User: A leucine on a strand of ribosome maturation factor RimM lies between two helices of a 72-residue minibinder, and I want to understand the site around it.

The target is: MKEYIKVGKIVNTHGVKGCLKCIPLTDDMERFDELEYVYTEKDNKKRKIKNVWYRKGLVYLELEDINDMDAAESLRNTFISIYEDQLRELPEGSYYLFDLEGMEVYSDLGEYIGKISEIYQTGANDVYEVVDKNKSYLIPAVKEVVKEVSVKEKKMVIHVIEGLLE

The starting binder is: SRERTRRMLRRLARVNRMRVRQGFSPEVVAAARELLAEERAIQAAGDGDEEIEKFLREAVIGFLEDLLRRAQ

Expert: That is the target's Leu138, which meets the binder's first and third helices. Every structure and binding effect here is a computational prediction, with nothing measured. Each design makes one mutation in the running best binder and is compared with it.

User: The binder's Asn16, in the first helix, rests against the target's Thr122 and Gly123. Would Asn16Thr hurt how this binder sticks to the target?

Expert: Yes, it's predicted to hurt. No reliable pose emerges, so the cause is uncertain, but a branched threonine may fit this loop less well.

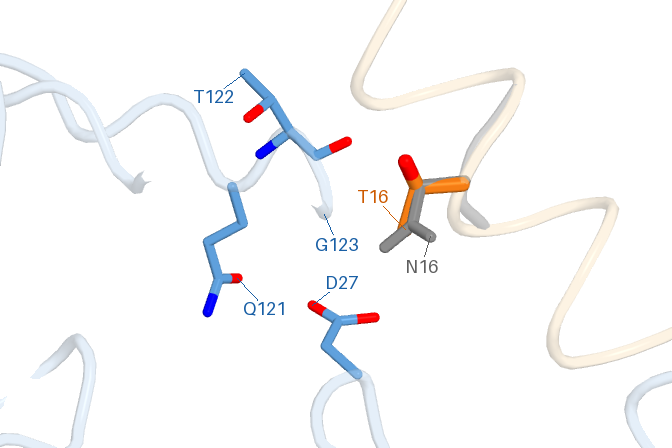
Asn16Thr overlaid on the earlier pose near target Thr122 and Gly123, with the old side chain gray, the new one orange and target residues blue. Here and below, any dashes link polar atoms that lie close in one sampled model; the text counts only contacts that most of the models share.

User: Further along, the binder's Arg19 has no lasting target contact. Does Arg19Val retain, exceed or fall short of the binding of the running best?

Expert: It is predicted to retain it. Valine makes no steady contact either, which probably explains the tie. Arginine stays.

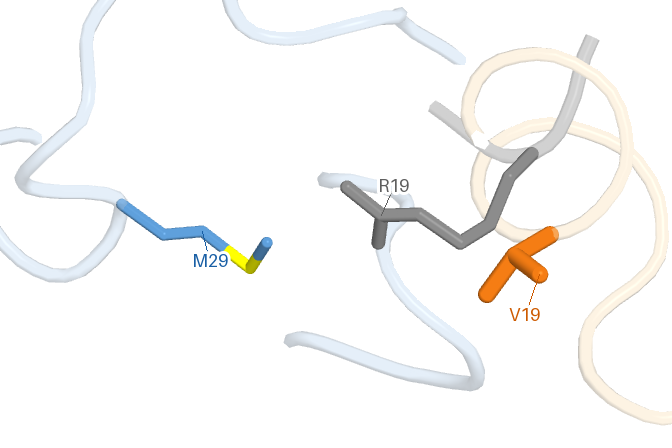
Arg19Val near target Met29.

User: The binder's Arg2, early in the first helix, hydrogen bonds to the target's Ser136 and leans on its Leu138. Is binding worse or better with Arg2Asn?

Expert: Worse, by prediction. The binder's placement becomes uncertain, and asparagine may be too short to reach those partners.

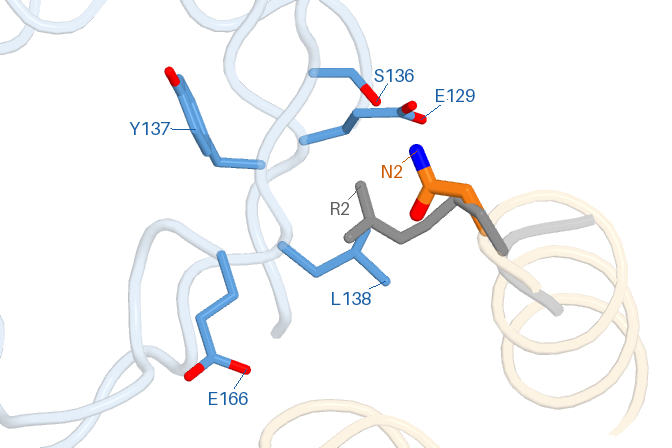
Arg2Asn overlaid on the earlier pose, with target Ser136 and Leu138.

User: The binder's Leu12, midway along that helix, touches the target's Thr122. Suppose someone swaps in Leu12Arg. Is that an upgrade for binding?

Expert: No, a large predicted downgrade, with no dependable pose. A long, charged side chain may be hard to accommodate so close to the target's loop.

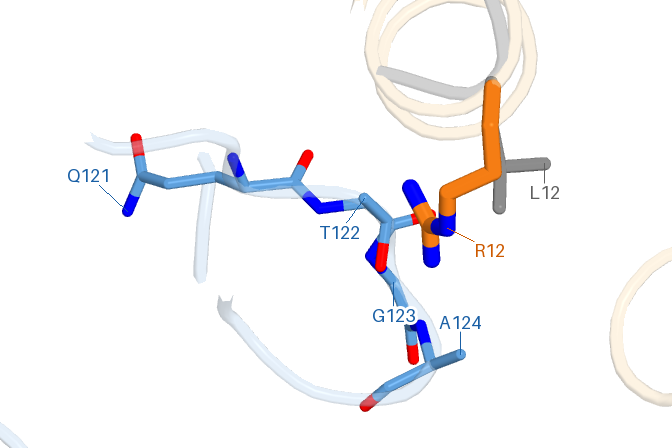
Leu12Arg overlaid on the earlier pose, with target Thr122 and Gly123.

User: In the third helix, the binder's Leu56 sits against the target's Leu138. If Leu56Pro goes in, is the complex more or less stable?

Expert: Less stable, as modelled. The new contacts can't be read reliably, but proline probably disturbs the helix while giving up a hydrophobic contact.

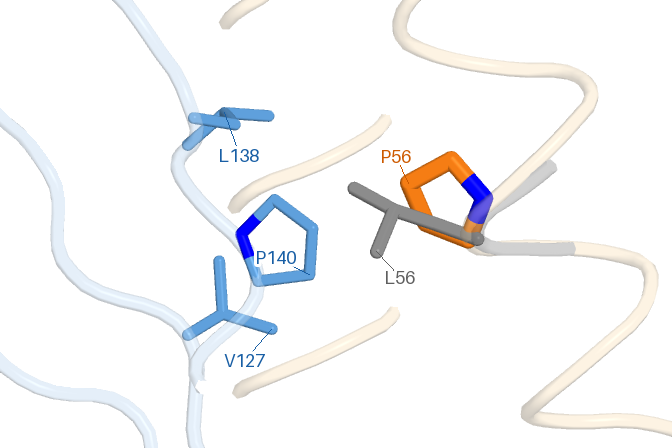
Leu56Pro overlaid on the earlier pose, with target Val127, Leu138 and Pro140.

User: The binder's Glu50, in the loop before that helix, lies near the target's Glu166. What happens to binding with Glu50Ser?

Expert: It is predicted to go up, making this the running best. The pose shifts, and serine settles against Glu166. The likely reason is relief of repulsion between negative charges.

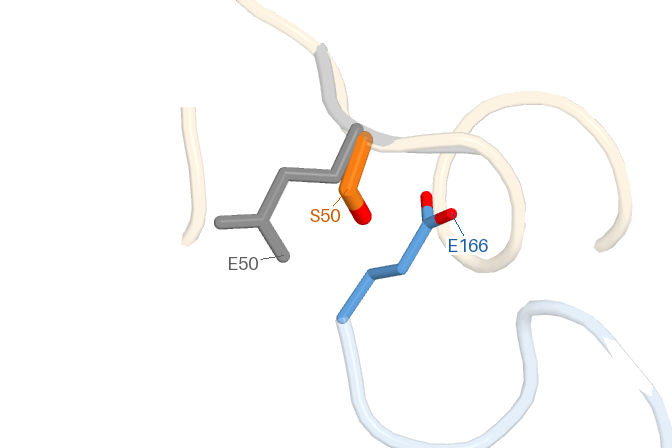
Glu50Ser beside target Glu166, with the old binder overlaid on the new pose.

User: The binder's Val20, in the first helix, has no steady partner on the target. Would Val20Lys hurt binding?

Expert: No, the prediction shows no real effect. Lysine finds no partner either. The binder's Asn16 gains a hydrogen bond to the backbone of the target's Gln121, apparently too little to matter, and valine stays.

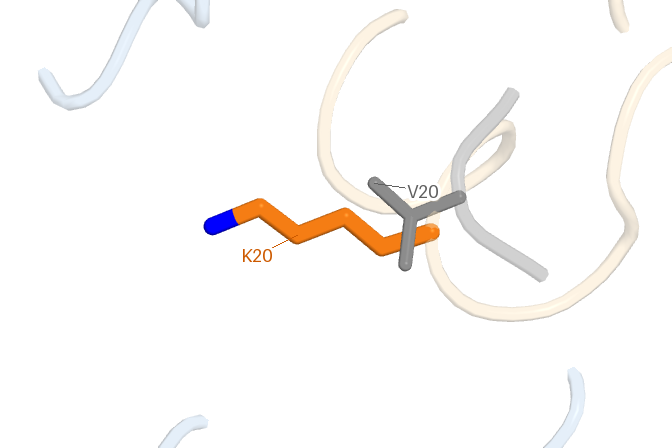
Val20Lys, with no target residue close enough to draw.

User: In the same helix, the binder's Arg6 lies against the target's Glu129, forms a salt bridge with it and hydrogen bonds to the target's Ser136. Does Arg6His retain, exceed or fall short of the running best?

Expert: Its predicted binding falls far short, and no trustworthy pose remains. Histidine is shorter and mostly uncharged, so it probably cannot sustain the salt bridge.

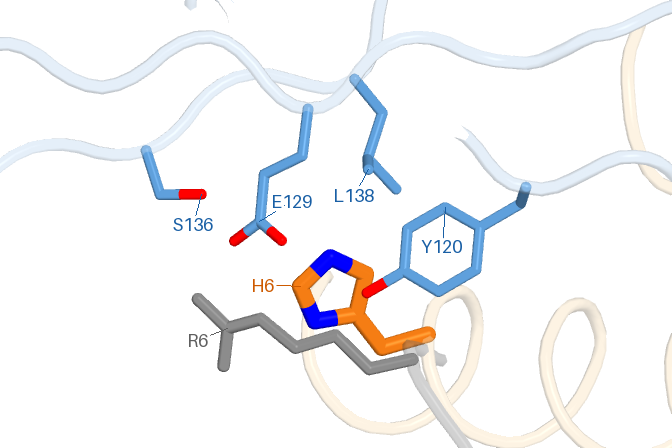
Arg6His with target Glu129 and Ser136.

User: One turn on, the binder's Arg10 forms a salt bridge with the target's Glu118 and rests on its Tyr120. Is binding worse or better with Arg10Pro?

Expert: Far worse, as computed. Proline still touches Tyr120, but the salt bridge goes. The binder's Arg2 loses the target's Leu138, though its Arg6 picks that residue up, and its Asn16 leaves the target's Thr122 and Gly123. Such scattered changes suggest that proline distorts the helix.

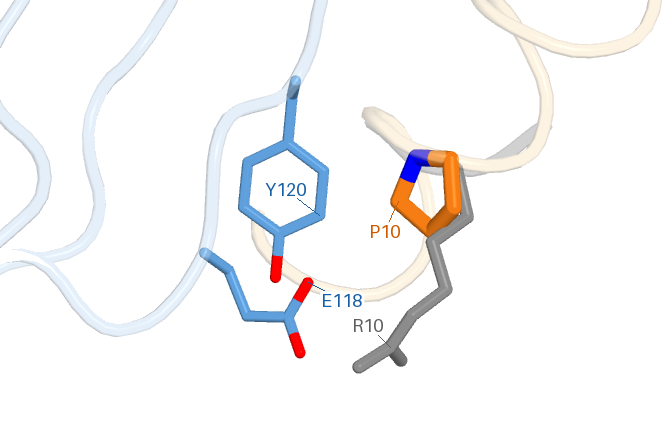
Arg10Pro with target Glu118 and Tyr120.

User: The binder's Glu51 begins the third helix, touching the target's Glu166 and hydrogen bonding to it through the binder's backbone. Would swapping in Glu51Pro be an upgrade?

Expert: Yes, a predicted upgrade, and it joins Glu50Ser in the running best. Proline only grazes the target's Gly163 and Glu166, and the binder's Ser50 loses its contact with Glu166, so the contacts don't explain the gain. Removing another negative charge near an acidic patch may help, and proline is usually tolerated at the start of a helix.

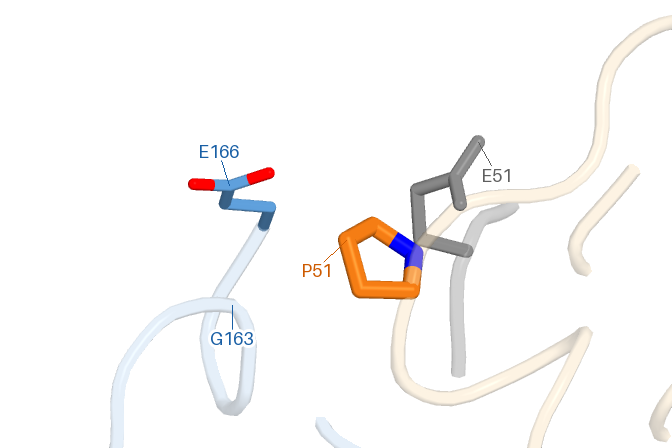
Glu51Pro with target Gly163 and Glu166.

User: The binder's Ala59, also in the third helix, makes no consistent target contact. With Ala59Phe, is the complex more or less stable?

Expert: Much less stable, by prediction. Phenylalanine reaches the target's Ala124, and the pose shifts. The ring may gain that contact by pushing the binder out of a better fit.

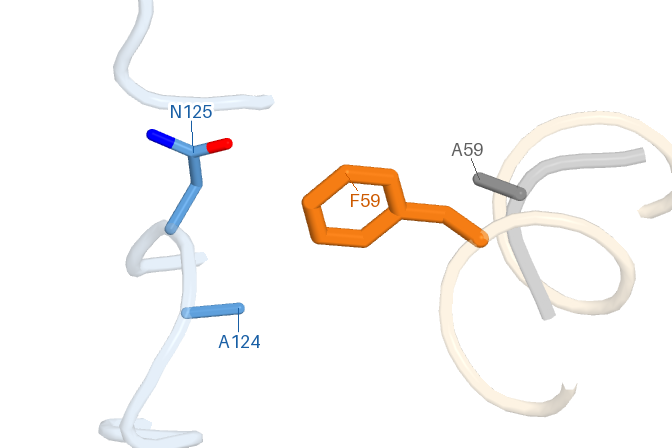
Ala59Phe with target Ala124 and Asn125.

User: Earlier in that helix, the binder's Ile52 nestles against the target's Pro140 and Leu164. What happens to binding with Ile52Tyr?

Expert: It is expected to drop sharply. Tyrosine keeps those contacts, touches the target's Leu138 and hydrogen bonds to its backbone, so the contacts alone don't account for the loss. Perhaps a large ring with a polar tip fits this hydrophobic spot poorly.

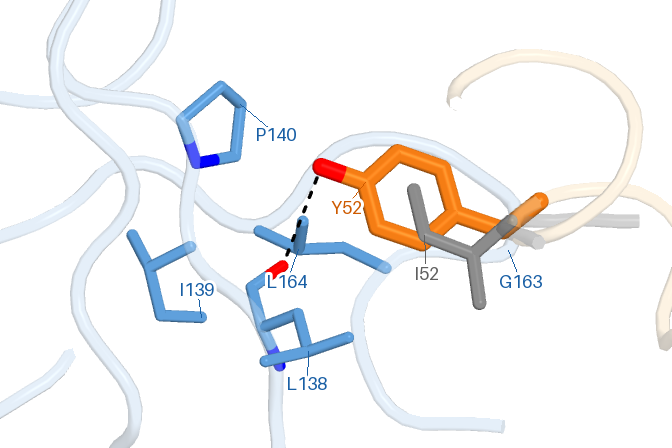
Ile52Tyr with target Leu138, Pro140 and Leu164, the old binder overlaid on the new pose.

User: The binder's Leu12 still rests on the target's Thr122. Would Leu12Ser hurt how the binder sticks?

Expert: No, it's predicted to help, actually, and it enters the running best. Serine keeps touching Thr122 and hydrogen bonds to its backbone. The binder's Leu9 now reaches Thr122 too, and its Asn16 bonds to the backbone of the target's Gln121. A small polar side chain seems to let the helix settle against this loop, which would also explain why arginine fares badly.

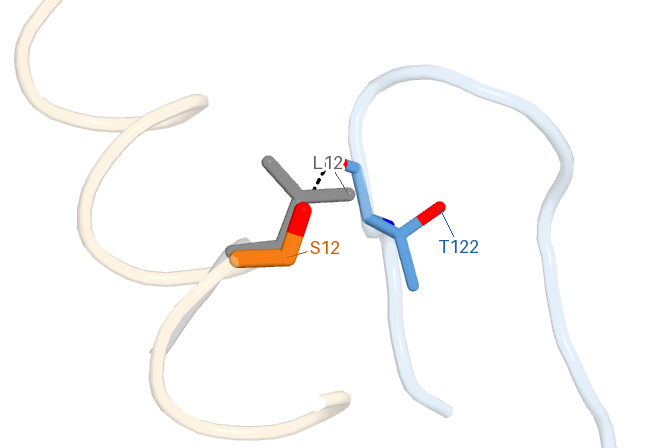
Leu12Ser beside target Thr122, with the old binder overlaid on the new pose.

User: The binder's Pro51 only brushes the target's Gly163 and Glu166. Does Pro51Lys retain, exceed or fall short of the running best?

Expert: It retains the predicted binding, and proline stays. Lysine forms a salt bridge with the target's Glu162 for no clear gain. Since both serve, losing glutamate probably matters more here than proline's rigidity.

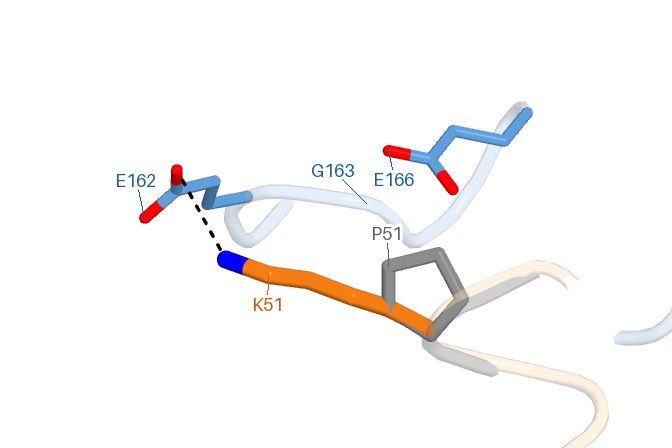
Pro51Lys with target Glu162, Gly163 and Glu166, the old binder overlaid on the new pose.

User: The binder's Glu27, in the second helix, has no regular contact with the target. Is binding worse or better with Glu27Leu?

Expert: Neither; predicted binding is about unchanged. Leucine also makes no lasting contact, so this position probably contributes little. Glutamate is kept.

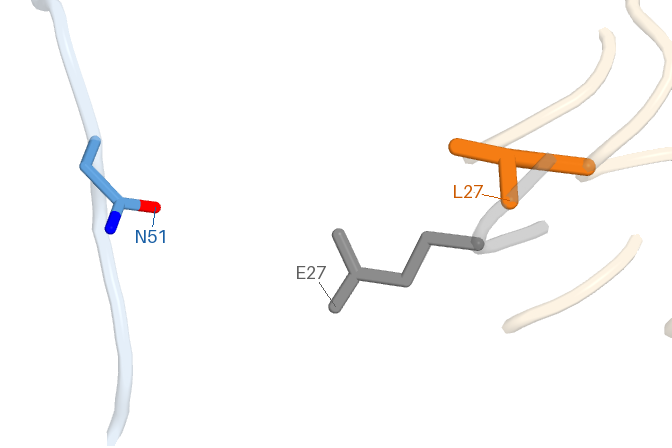
Glu27Leu near target Asn51.

User: The binder's Leu56 now lies against the target's Val127 and Leu138. Suppose someone swaps in Leu56Arg. Is that an upgrade?

Expert: No, a steep downgrade in the prediction, with no reliable placement. Arginine would presumably bury a charge against nonpolar side chains. Together with the proline result, this suggests the position needs a hydrophobic residue that suits a helix.

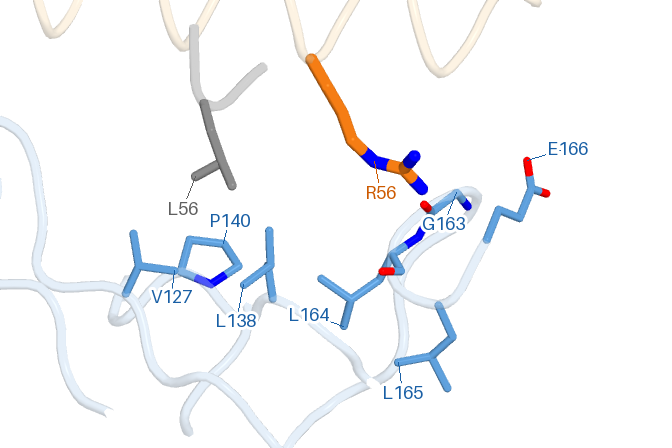
Leu56Arg overlaid on the earlier pose, with target Val127, Leu138 and Pro140.

User: In the running best, the binder's Arg10 contacts only the target's Tyr120. If Arg10Lys goes in, is the complex more or less stable?

Expert: About equally stable, as modelled, so arginine stays. Lysine also rests on Tyr120. Unlike proline, it keeps a long, positive side chain and a normal helical backbone, which is probably enough.

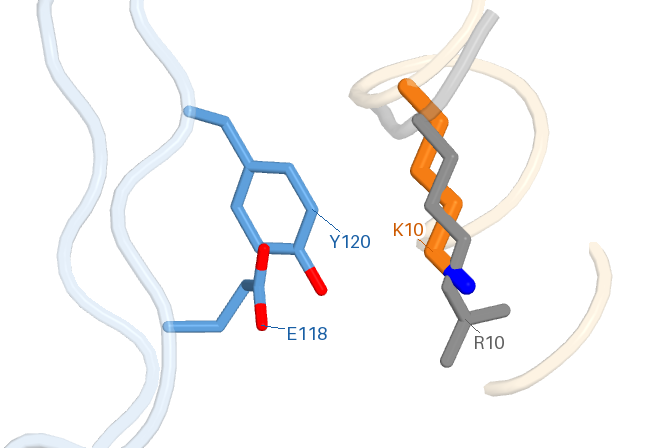
Arg10Lys with target Glu118 and Tyr120.

User: Which design is best overall?

Expert: The one carrying Leu12Ser, Glu50Ser and Glu51Pro. Its predicted binding is far better than the starting binder's, and its interface is modelled with confidence.

Its sequence is: SRERTRRMLRRSARVNRMRVRQGFSPEVVAAARELLAEERAIQAAGDGDSPIEKFLREAVIGFLEDLLRRAQ

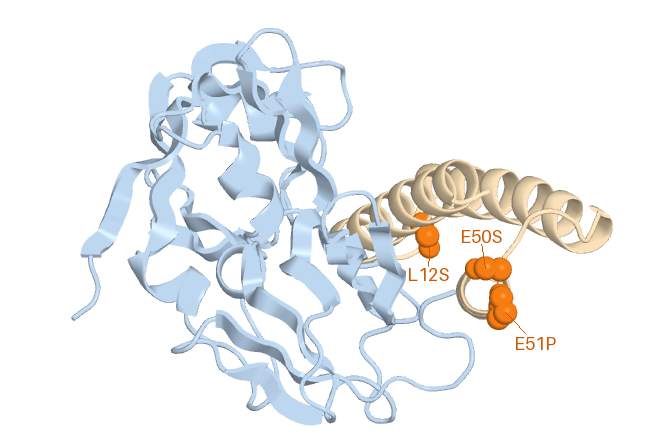
The whole final complex, with the target pale blue, the binder pale orange and the side chains from Leu12Ser, Glu50Ser and Glu51Pro as orange spheres.

User: What does this target want from a binder?

Expert: The predictions favor a hydrophobic center, with the binder's Leu9, Ile52 and Leu56 covering the target's Val127, Leu138, Pro140 and Leu164. The binder's Thr5, Phe55 and Phe63 extend the contact surface, and its Arg21 reaches the target's Phe32, Asn51 and Val52, though no mutation tests these binder residues or Leu9.

Along the binder's first helix, they favor arginine at positions 2 and 6, reaching the target's Ser136 and Glu129, and arginine or lysine at 10, over its Tyr120. Facing the target's Thr122 loop, they prefer a small hydrogen-bonding serine at 12 and asparagine at 16. Binder positions 19, 20 and 27 tolerate the substitutions tried.

They disfavor glutamate at binder positions 50 and 51, beside the target's acidic end, where serine suits 50 and proline or lysine suits 51. They also disfavor proline within a helix at 10 or 56, arginine at 12 or 56, and bulky aromatic rings at 52 or 59, even when those rings add contacts.